A phenylalanine, set beside an arginine in a helix, marks the binding site on this target, acetyl-CoA acetyltransferase from Corynebacterium. All structures and binding effects described here come from computation, and none has been measured.

The target: MFTPSPSLQRTLSTQTRALDPLEGRFGPGHRLPLPLRKDLPALALEFADWLTFSSLLSPTPSLRLQLTGAESLRGGRFRFRAELTDHASSGRGGAHEIVATGPVSACTQLLSRAGRGLEILTFRQVELHEATATFILAHHPHHHERAKWAFGFGATPQASIASAMSAAAHRIHG

The starting design, a 77-residue minibinder: MMTYEEFKKEAKELFDEFVEILRREAKDPREFRRYVNWGKGLLREVVEKAKGGDPDSQLALFKAELRFLILRFRREQ

The predicted pose of the binder on its target:
């Protein structure tokens, strides 16, 4: 009654399945969230290299949202400050402020006000060597049949949320 | 909000620190060169993606990638 050696198990796994993109890029113990890993075949990303994977799921957004500050208010609310960078020159850019219960709510509302609304179905974060990656499955608030994965990196969890939500909004709205 | 020029400066500083760590700790000049070249490839990737994109996110990514390379380098020696 023997378990195959770690080396043999690794060899057999390599022959029958692709390496997890985060493990391949950042080393052992780093894995995509399970829901995204299960969707990779349907996304035609099971064997994609990192550049293909990241270019599809983390595109440069046409409207970039960044959280620049938060001030605690009473009742579990915060006043968030944000910057929008509008590469389509549609006048949505500049400094913004909103009261919300957290960074996800803040980003959702700010994007909605900019005509880039979305509804989050799945939200996951992973820690990578001194950075955070946020992964989001989302769809259009009125067209639920085309949910899309997106992700973003940040030096903090809040920064990664804004990056991921900007990418998601781009994938959903163009 | 980080500009592309600020990103390039910060990324170069991270890369130079990475090379210095490798230089100090390398036992094999071939492995030093291999890891320096690997880091150069990563730098090229994040510089290209930061153009007109999200420099802050690319800097965070690059920092994480270089940290992994340092850890791997130490383990393999």

The binder's third helix lies across target Phe26, Arg25, His129 and Phe153, while its second helix and the connecting loop reach neighbouring parts of the site. Every mutation is in the binder and is made on the running best, initially the starting design.

What do p.Ala60Phe and p.Ala64Gln do together? Predicted affinity falls sharply. Binder Ala60 sits against target Gly154 and Ala155, and binder Ala64 against target Phe26 and His129. The variant cannot be placed reliably, perhaps because these snug spots lack room for long side chains.

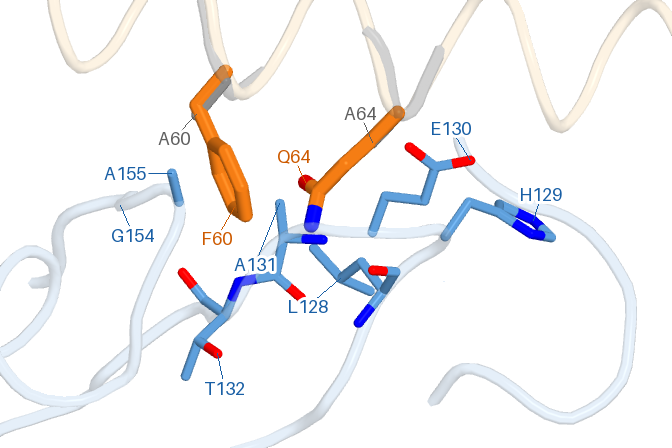
p.Ala60Phe and p.Ala64Gln overlaid on the earlier pose near target His129 and Gly154, with old side chains gray, new ones orange and target residues blue. These views use one predicted model apiece and draw its polar contacts as dashes; the text follows the consensus of the predictions, so the two can differ.

How does p.Glu45Leu with p.Glu65Asp fare? The variant is expected to be a much weaker binder. Both original glutamates form salt bridges with target Arg25. Leucine removes one charge and aspartate shortens the other's reach, which may explain why no dependable pose emerges.

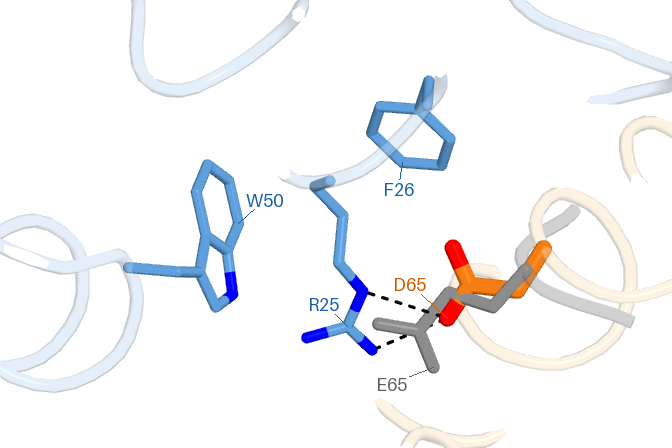
p.Glu65Asp beside target Arg25, Phe26 and Trp50.

What about p.Arg30Glu and p.Gln58Ser? The pair is predicted to be harmful. Neither original residue touches the target consistently and the variant's position is uncertain, so contacts do not explain the loss.

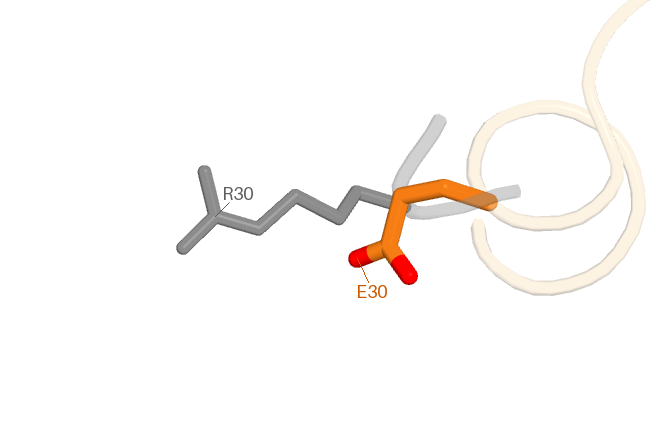
p.Arg30Glu, with no target residue near enough to draw.

What follows from p.Leu61Phe, p.Glu65Leu and p.Arg75Lys? Predicted affinity decreases. Binder Leu61 nestles against target Phe26 and Phe153, while binder Arg75 only grazes target Pro28. No clear pose results; losing the charge pairing of binder Glu65 with target Arg25 is one plausible cause.

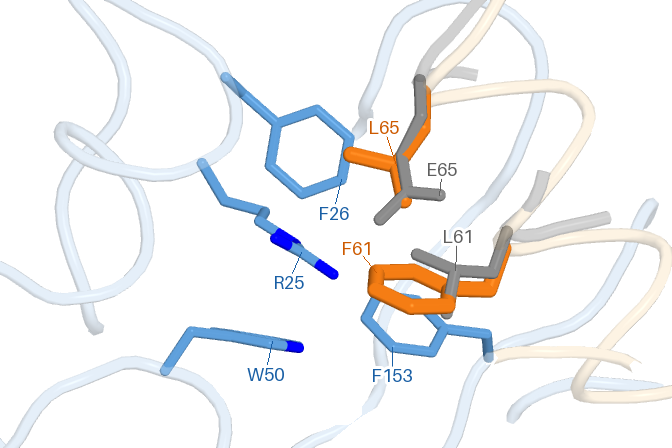
p.Leu61Phe and p.Glu65Leu near target Arg25, Phe26 and Phe153.

How do p.Asp56Phe and p.Arg67Leu affect binding? The modelled interaction gets weaker, with no settled pose. Binder Asp56 hydrogen-bonds to target Gln66, and binder Arg67 rests on target His129 and pairs with Glu130. Hydrophobic replacements cannot supply those polar bonds.

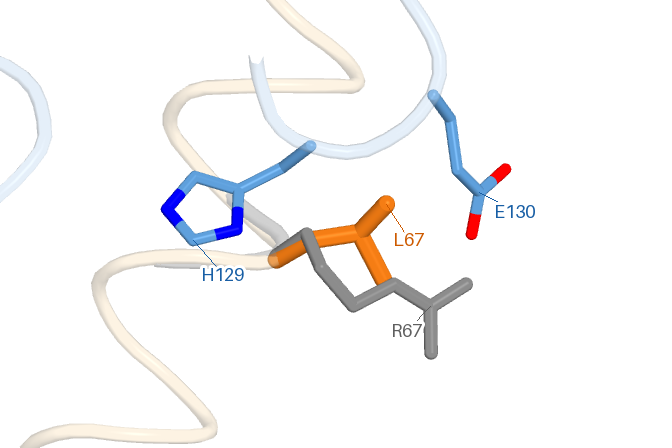
p.Arg67Leu overlaid on the earlier pose beside target His129 and Glu130.

What is the effect of p.Ala60Leu, p.Leu61Ala and p.Lys63Phe? Together they are predicted to be very harmful. Binder Lys63 only brushes target Glu130, but the other mutations add bulk against target Gly154 and remove it from the target's phenylalanines. The variant has no reliable placement, so a poor fit is only an inference.

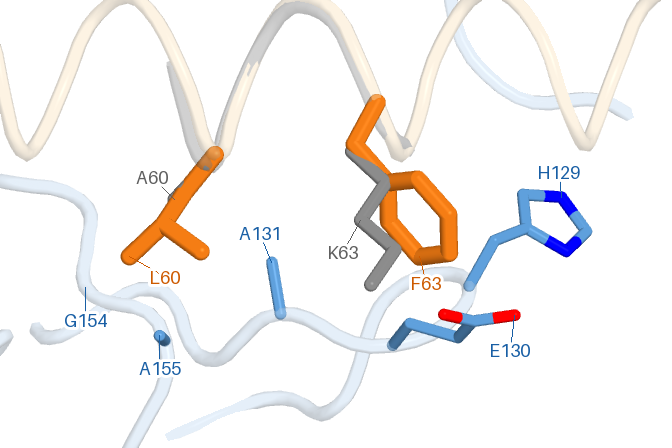
p.Ala60Leu and p.Lys63Phe overlaid on the earlier pose near target Glu130, Gly154 and Ala155.

Where do p.Ala60Gly, p.Leu61Arg and p.Ala64Ser lead? Predicted affinity falls. All three replace nonpolar contacts along the third helix, and glycine can also loosen a helix. With the pose unresolved, no single mutation can be blamed.

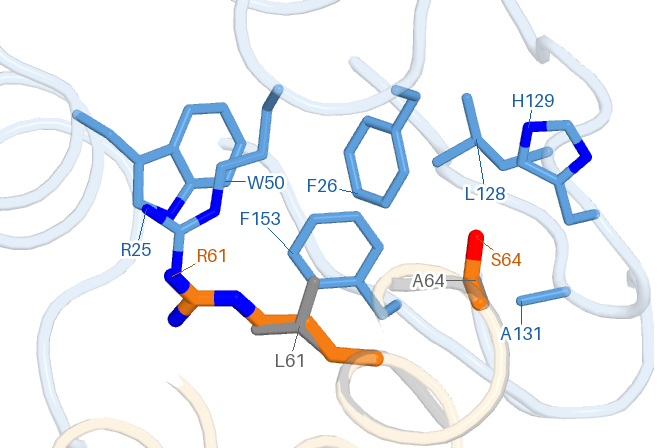
p.Ala64Ser and p.Leu61Arg overlaid on the earlier pose near target Phe26, His129 and Phe153.

What happens with p.Lys49Tyr and p.Gly53Gln? The modelled interaction gets much weaker and the pose uncertain. Binder Lys49 skims target Ser54, Ser55 and Thr60, and binder Gly53 skims target Thr60 and Arg64. Such light contacts explain little, though the loop may depend on glycine's flexibility.

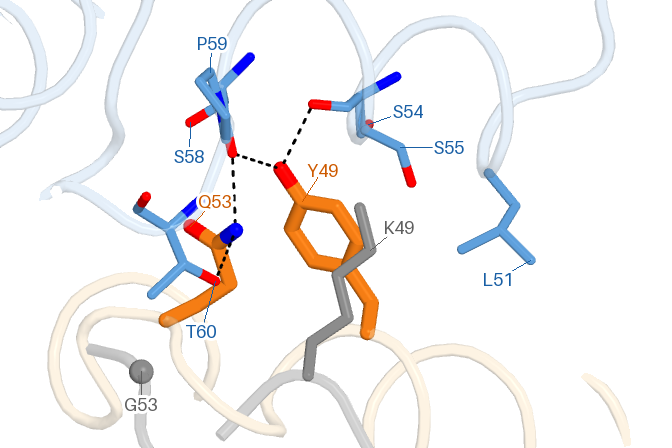
p.Lys49Tyr and p.Gly53Gln near target Ser54, Ser55 and Thr60.

How does the combination of p.Ala60Val, p.Ala64Gly and p.Glu65Ala turn out? Predicted affinity decreases steeply, leaving no trustworthy pose. It puts a branched side chain against target Gly154, strips side-chain contact from target Phe26 and removes a partner of target Arg25; any of these could contribute.

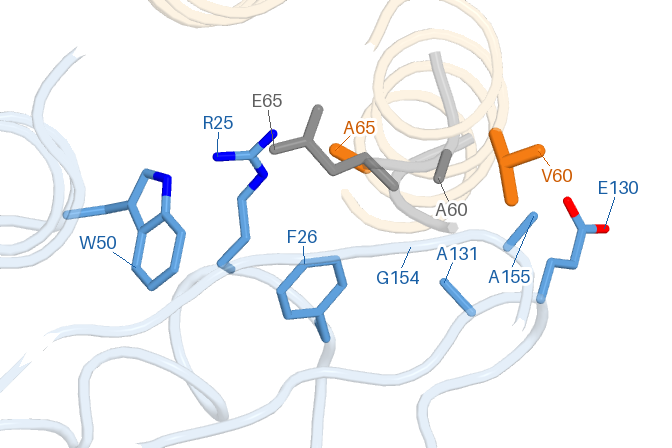
p.Ala60Val and p.Glu65Ala near target Arg25, Phe26 and Gly154.

What do p.Ala64Ser and p.Phe68Tyr bring? Predicted affinity rises greatly, and the variant becomes the running best. Binder Ser64 keeps alanine's contact with target Phe26 and hydrogen-bonds to the backbone of target Glu130 and Ala131. Binder Tyr68 lies against target Arg25, Phe26 and Gly27, as phenylalanine did, although neither new residue keeps the contact with target His129. Elsewhere, binder Lys49 gains a hydrogen bond to the backbone of target Ser58, and binder Asp54 one to target Ser163.

A small hydroxyl group seems well suited to this exposed target backbone. However, Ser64 also appeared in an unfavorable combination, and neither mutation is tested alone.

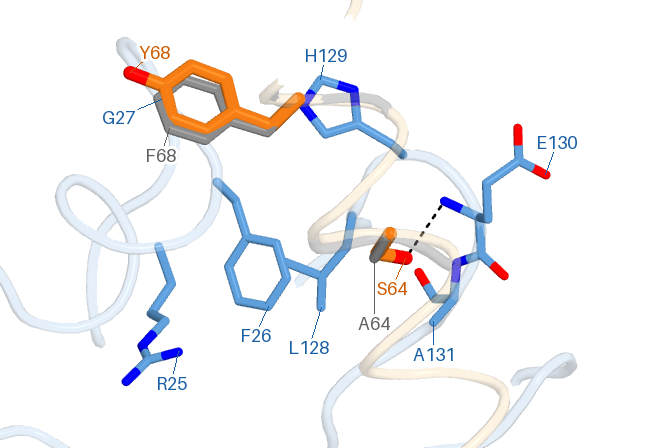
p.Phe68Tyr and p.Ala64Ser near target Arg25, Phe26, Glu130 and Ala131.

What comes of p.Met1Leu, p.Ala60Ile and p.Ser64Pro? The set is predicted to be strongly harmful, and its placement is unclear. Binder Met1 originally touches target Gln66 and Glu83. More suggestively, isoleucine adds bulk near target Gly154, while proline removes the hydrogen-bonding hydroxyl and may distort the helix.

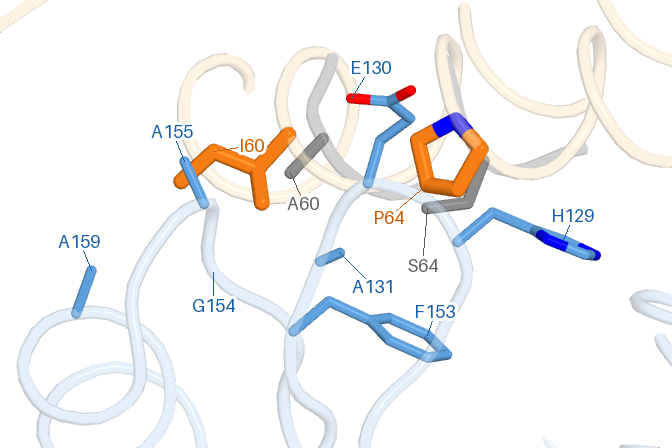
p.Ser64Pro and p.Ala60Ile overlaid on the earlier pose near target Glu130, Ala131 and Gly154.

How do p.Leu42His, p.Ser57Ala and p.Arg67Lys compare with the running best? The variant is expected to be a stronger binder, and all three are carried forward. Binder Leu42 hardly reached target Arg25, whereas histidine leans on it and forms a hydrogen bond. Binder Ala57 trades serine's bond to the backbone of target Phe153 for nonpolar contact with that residue, and binder Lys67 stays against target His129. Binder Asp54 loses its bond to target Ser163. The added grip on the arginine may outweigh the lost bonds, but the credit cannot be divided.

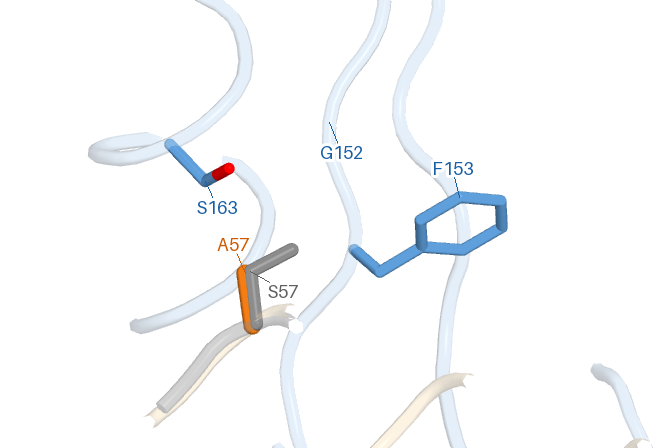
p.Ser57Ala beside target Gly152, Phe153 and Ser163.

What results from p.Ala57Tyr and p.Glu65Trp? Predicted affinity falls a long way, and no convincing pose is found. Tyrosine may crowd target Phe153, where alanine fits, and tryptophan cannot replace glutamate's salt bridge with target Arg25.

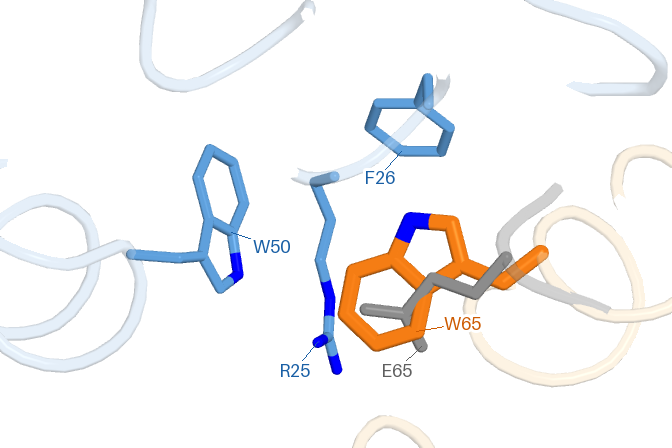
p.Glu65Trp beside target Arg25, Phe26 and Trp50.

What do p.Leu61Arg and p.Leu71Lys change? The pair is predicted to be harmless, with about the same affinity, and is not kept. Binder Arg61 retains contact with target Phe153 but loses Phe26 and brings a positive charge near target Arg25. Binder Lys71 settles against target His129, which leucine scarcely reached. Binder Glu45 gains a hydrogen bond to target Trp50, binder Lys67 a salt bridge with target Glu130, and binder Tyr68 contact with target Pro28. Gains and losses may cancel.

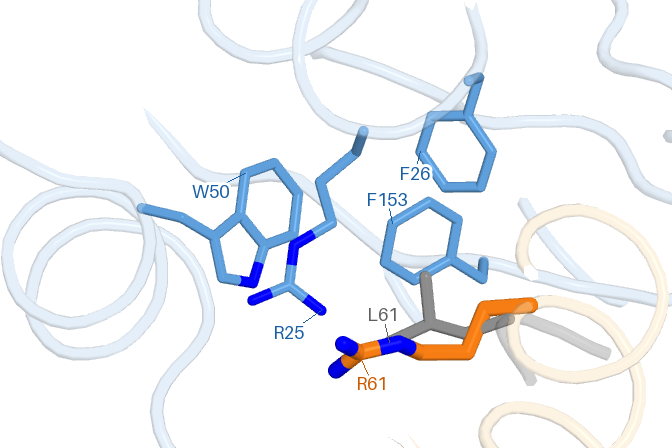
p.Leu61Arg among target Arg25, Phe26, Trp50 and Phe153.

How does a variant with p.Arg34Lys, p.His42Asn and p.Lys67Arg perform? The modelled interaction gets far weaker. Binder position 34 has no lasting target contact either way. Binder Asn42 keeps the hydrogen bond to target Arg25 but lacks histidine's close ring contact, and the backbone of binder Gly52 loses its bond to target His87. Binder Arg67 still touches target His129 and adds a salt bridge with Glu130, which apparently does not compensate. These modest shifts only partly explain so large a drop.

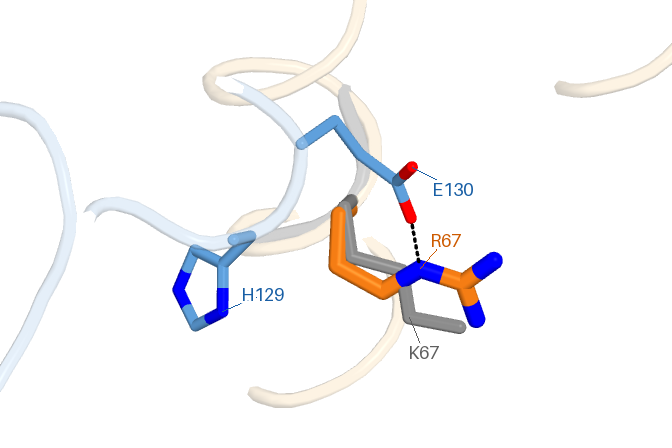
p.Lys67Arg beside target His129 and Glu130.

What happens under p.Lys49Leu, p.Gly52Glu and p.Asp56His? Predicted affinity decreases markedly. Binder Leu49 touches target Leu51 and Ser54 in place of lysine's bond to the backbone of target Ser58. The backbone bond from binder position 52 moves from target His87 to Thr60. Binder His56 only grazes target Gln66, losing aspartate's hydrogen bond there and its salt bridge with target Arg64. Binder Lys67 gains contact with target Glu130, but the disrupted polar network probably matters more.

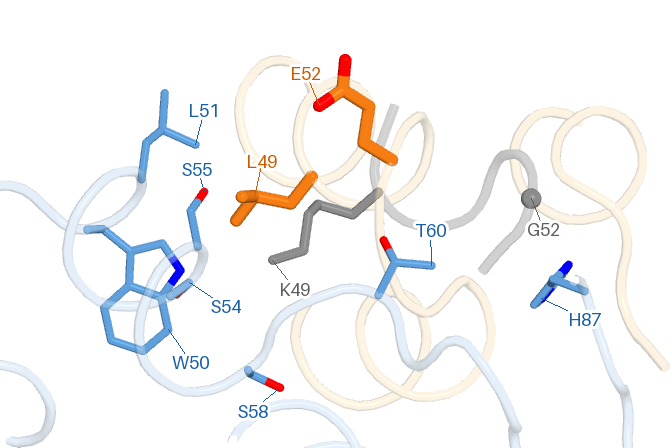
p.Lys49Leu and p.Gly52Glu near target Leu51, Ser58, Thr60 and His87.

And p.Lys49Glu, p.Glu65Ser and p.Leu71Ile? This variant is expected to be a weaker binder. Binder Glu49 touches target Leu51 instead of bonding to Ser58. Binder Ser65 offers target Arg25 a hydrogen bond in place of a salt bridge and leaves target Phe26, while binder Ile71, like leucine, hardly reaches target His129. Binder Leu61 gains contact with target Trp50, and binder Lys63 and Lys67 form salt bridges with target Glu130, the former replacing a simple contact. These additions seem insufficient to offset the losses.

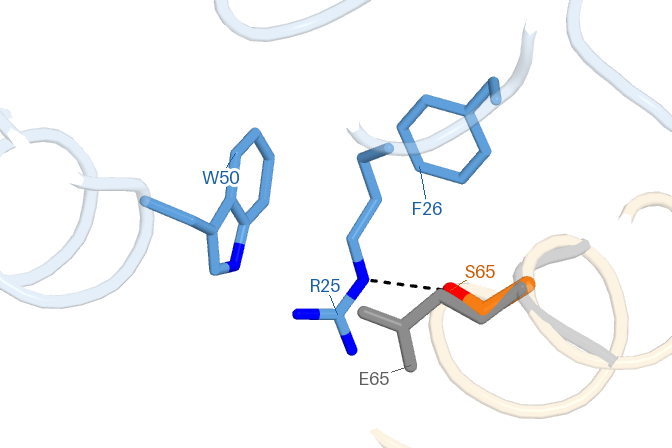
p.Glu65Ser beside target Arg25, Phe26 and Trp50.

The best design overall carries p.Leu42His, p.Ser57Ala, p.Ala64Ser, p.Arg67Lys and p.Phe68Tyr. It is expected to be a much stronger binder than the start, and its interface is modelled with confidence.

Its sequence: MMTYEEFKKEAKELFDEFVEILRREAKDPREFRRYVNWGKGHLREVVEKAKGGDPDAQLALFKSELKYLILRFRREQ

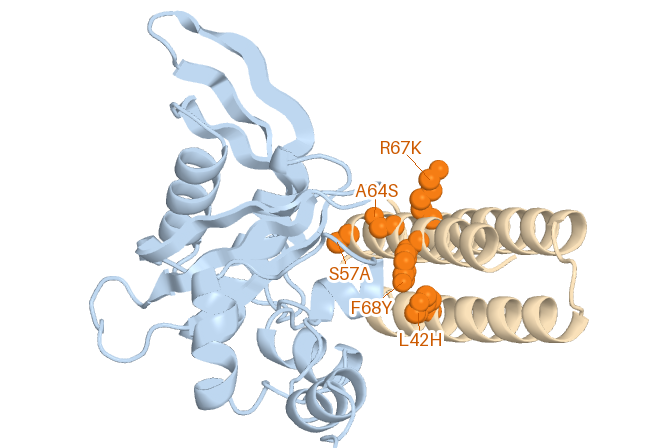
The whole final complex, with the target pale blue, the binder pale orange and side chains that differ from the start as orange spheres.

The predictions favor a binder that surrounds target Arg25 with glutamates at binder positions 45 and 65, histidine at 42 and tyrosine at 68. Against target Phe26 and Phe153, they favor small side chains at binder 57 and 64, with a hydroxyl at 64 to reach the target backbone, and alanine at 60 against target Gly154. Leucine suits binder 61, although arginine is tolerated in one combination. Binder Lys67 covers target His129, while binder Lys49, Gly52, Gly53, Asp54 and Asp56 hold the polar edge formed by target Ser58, Arg64, Gln66 and His87.

Because mutations always come in groups, the cautions are inferences: avoid bulk at binder 57, 60 and 64, glycine or proline in that stretch of helix, and replacement of binder Glu65, Lys49 or the loop's glycines and Asp56. Extra salt bridges to target Glu130 are no guarantee of higher predicted affinity.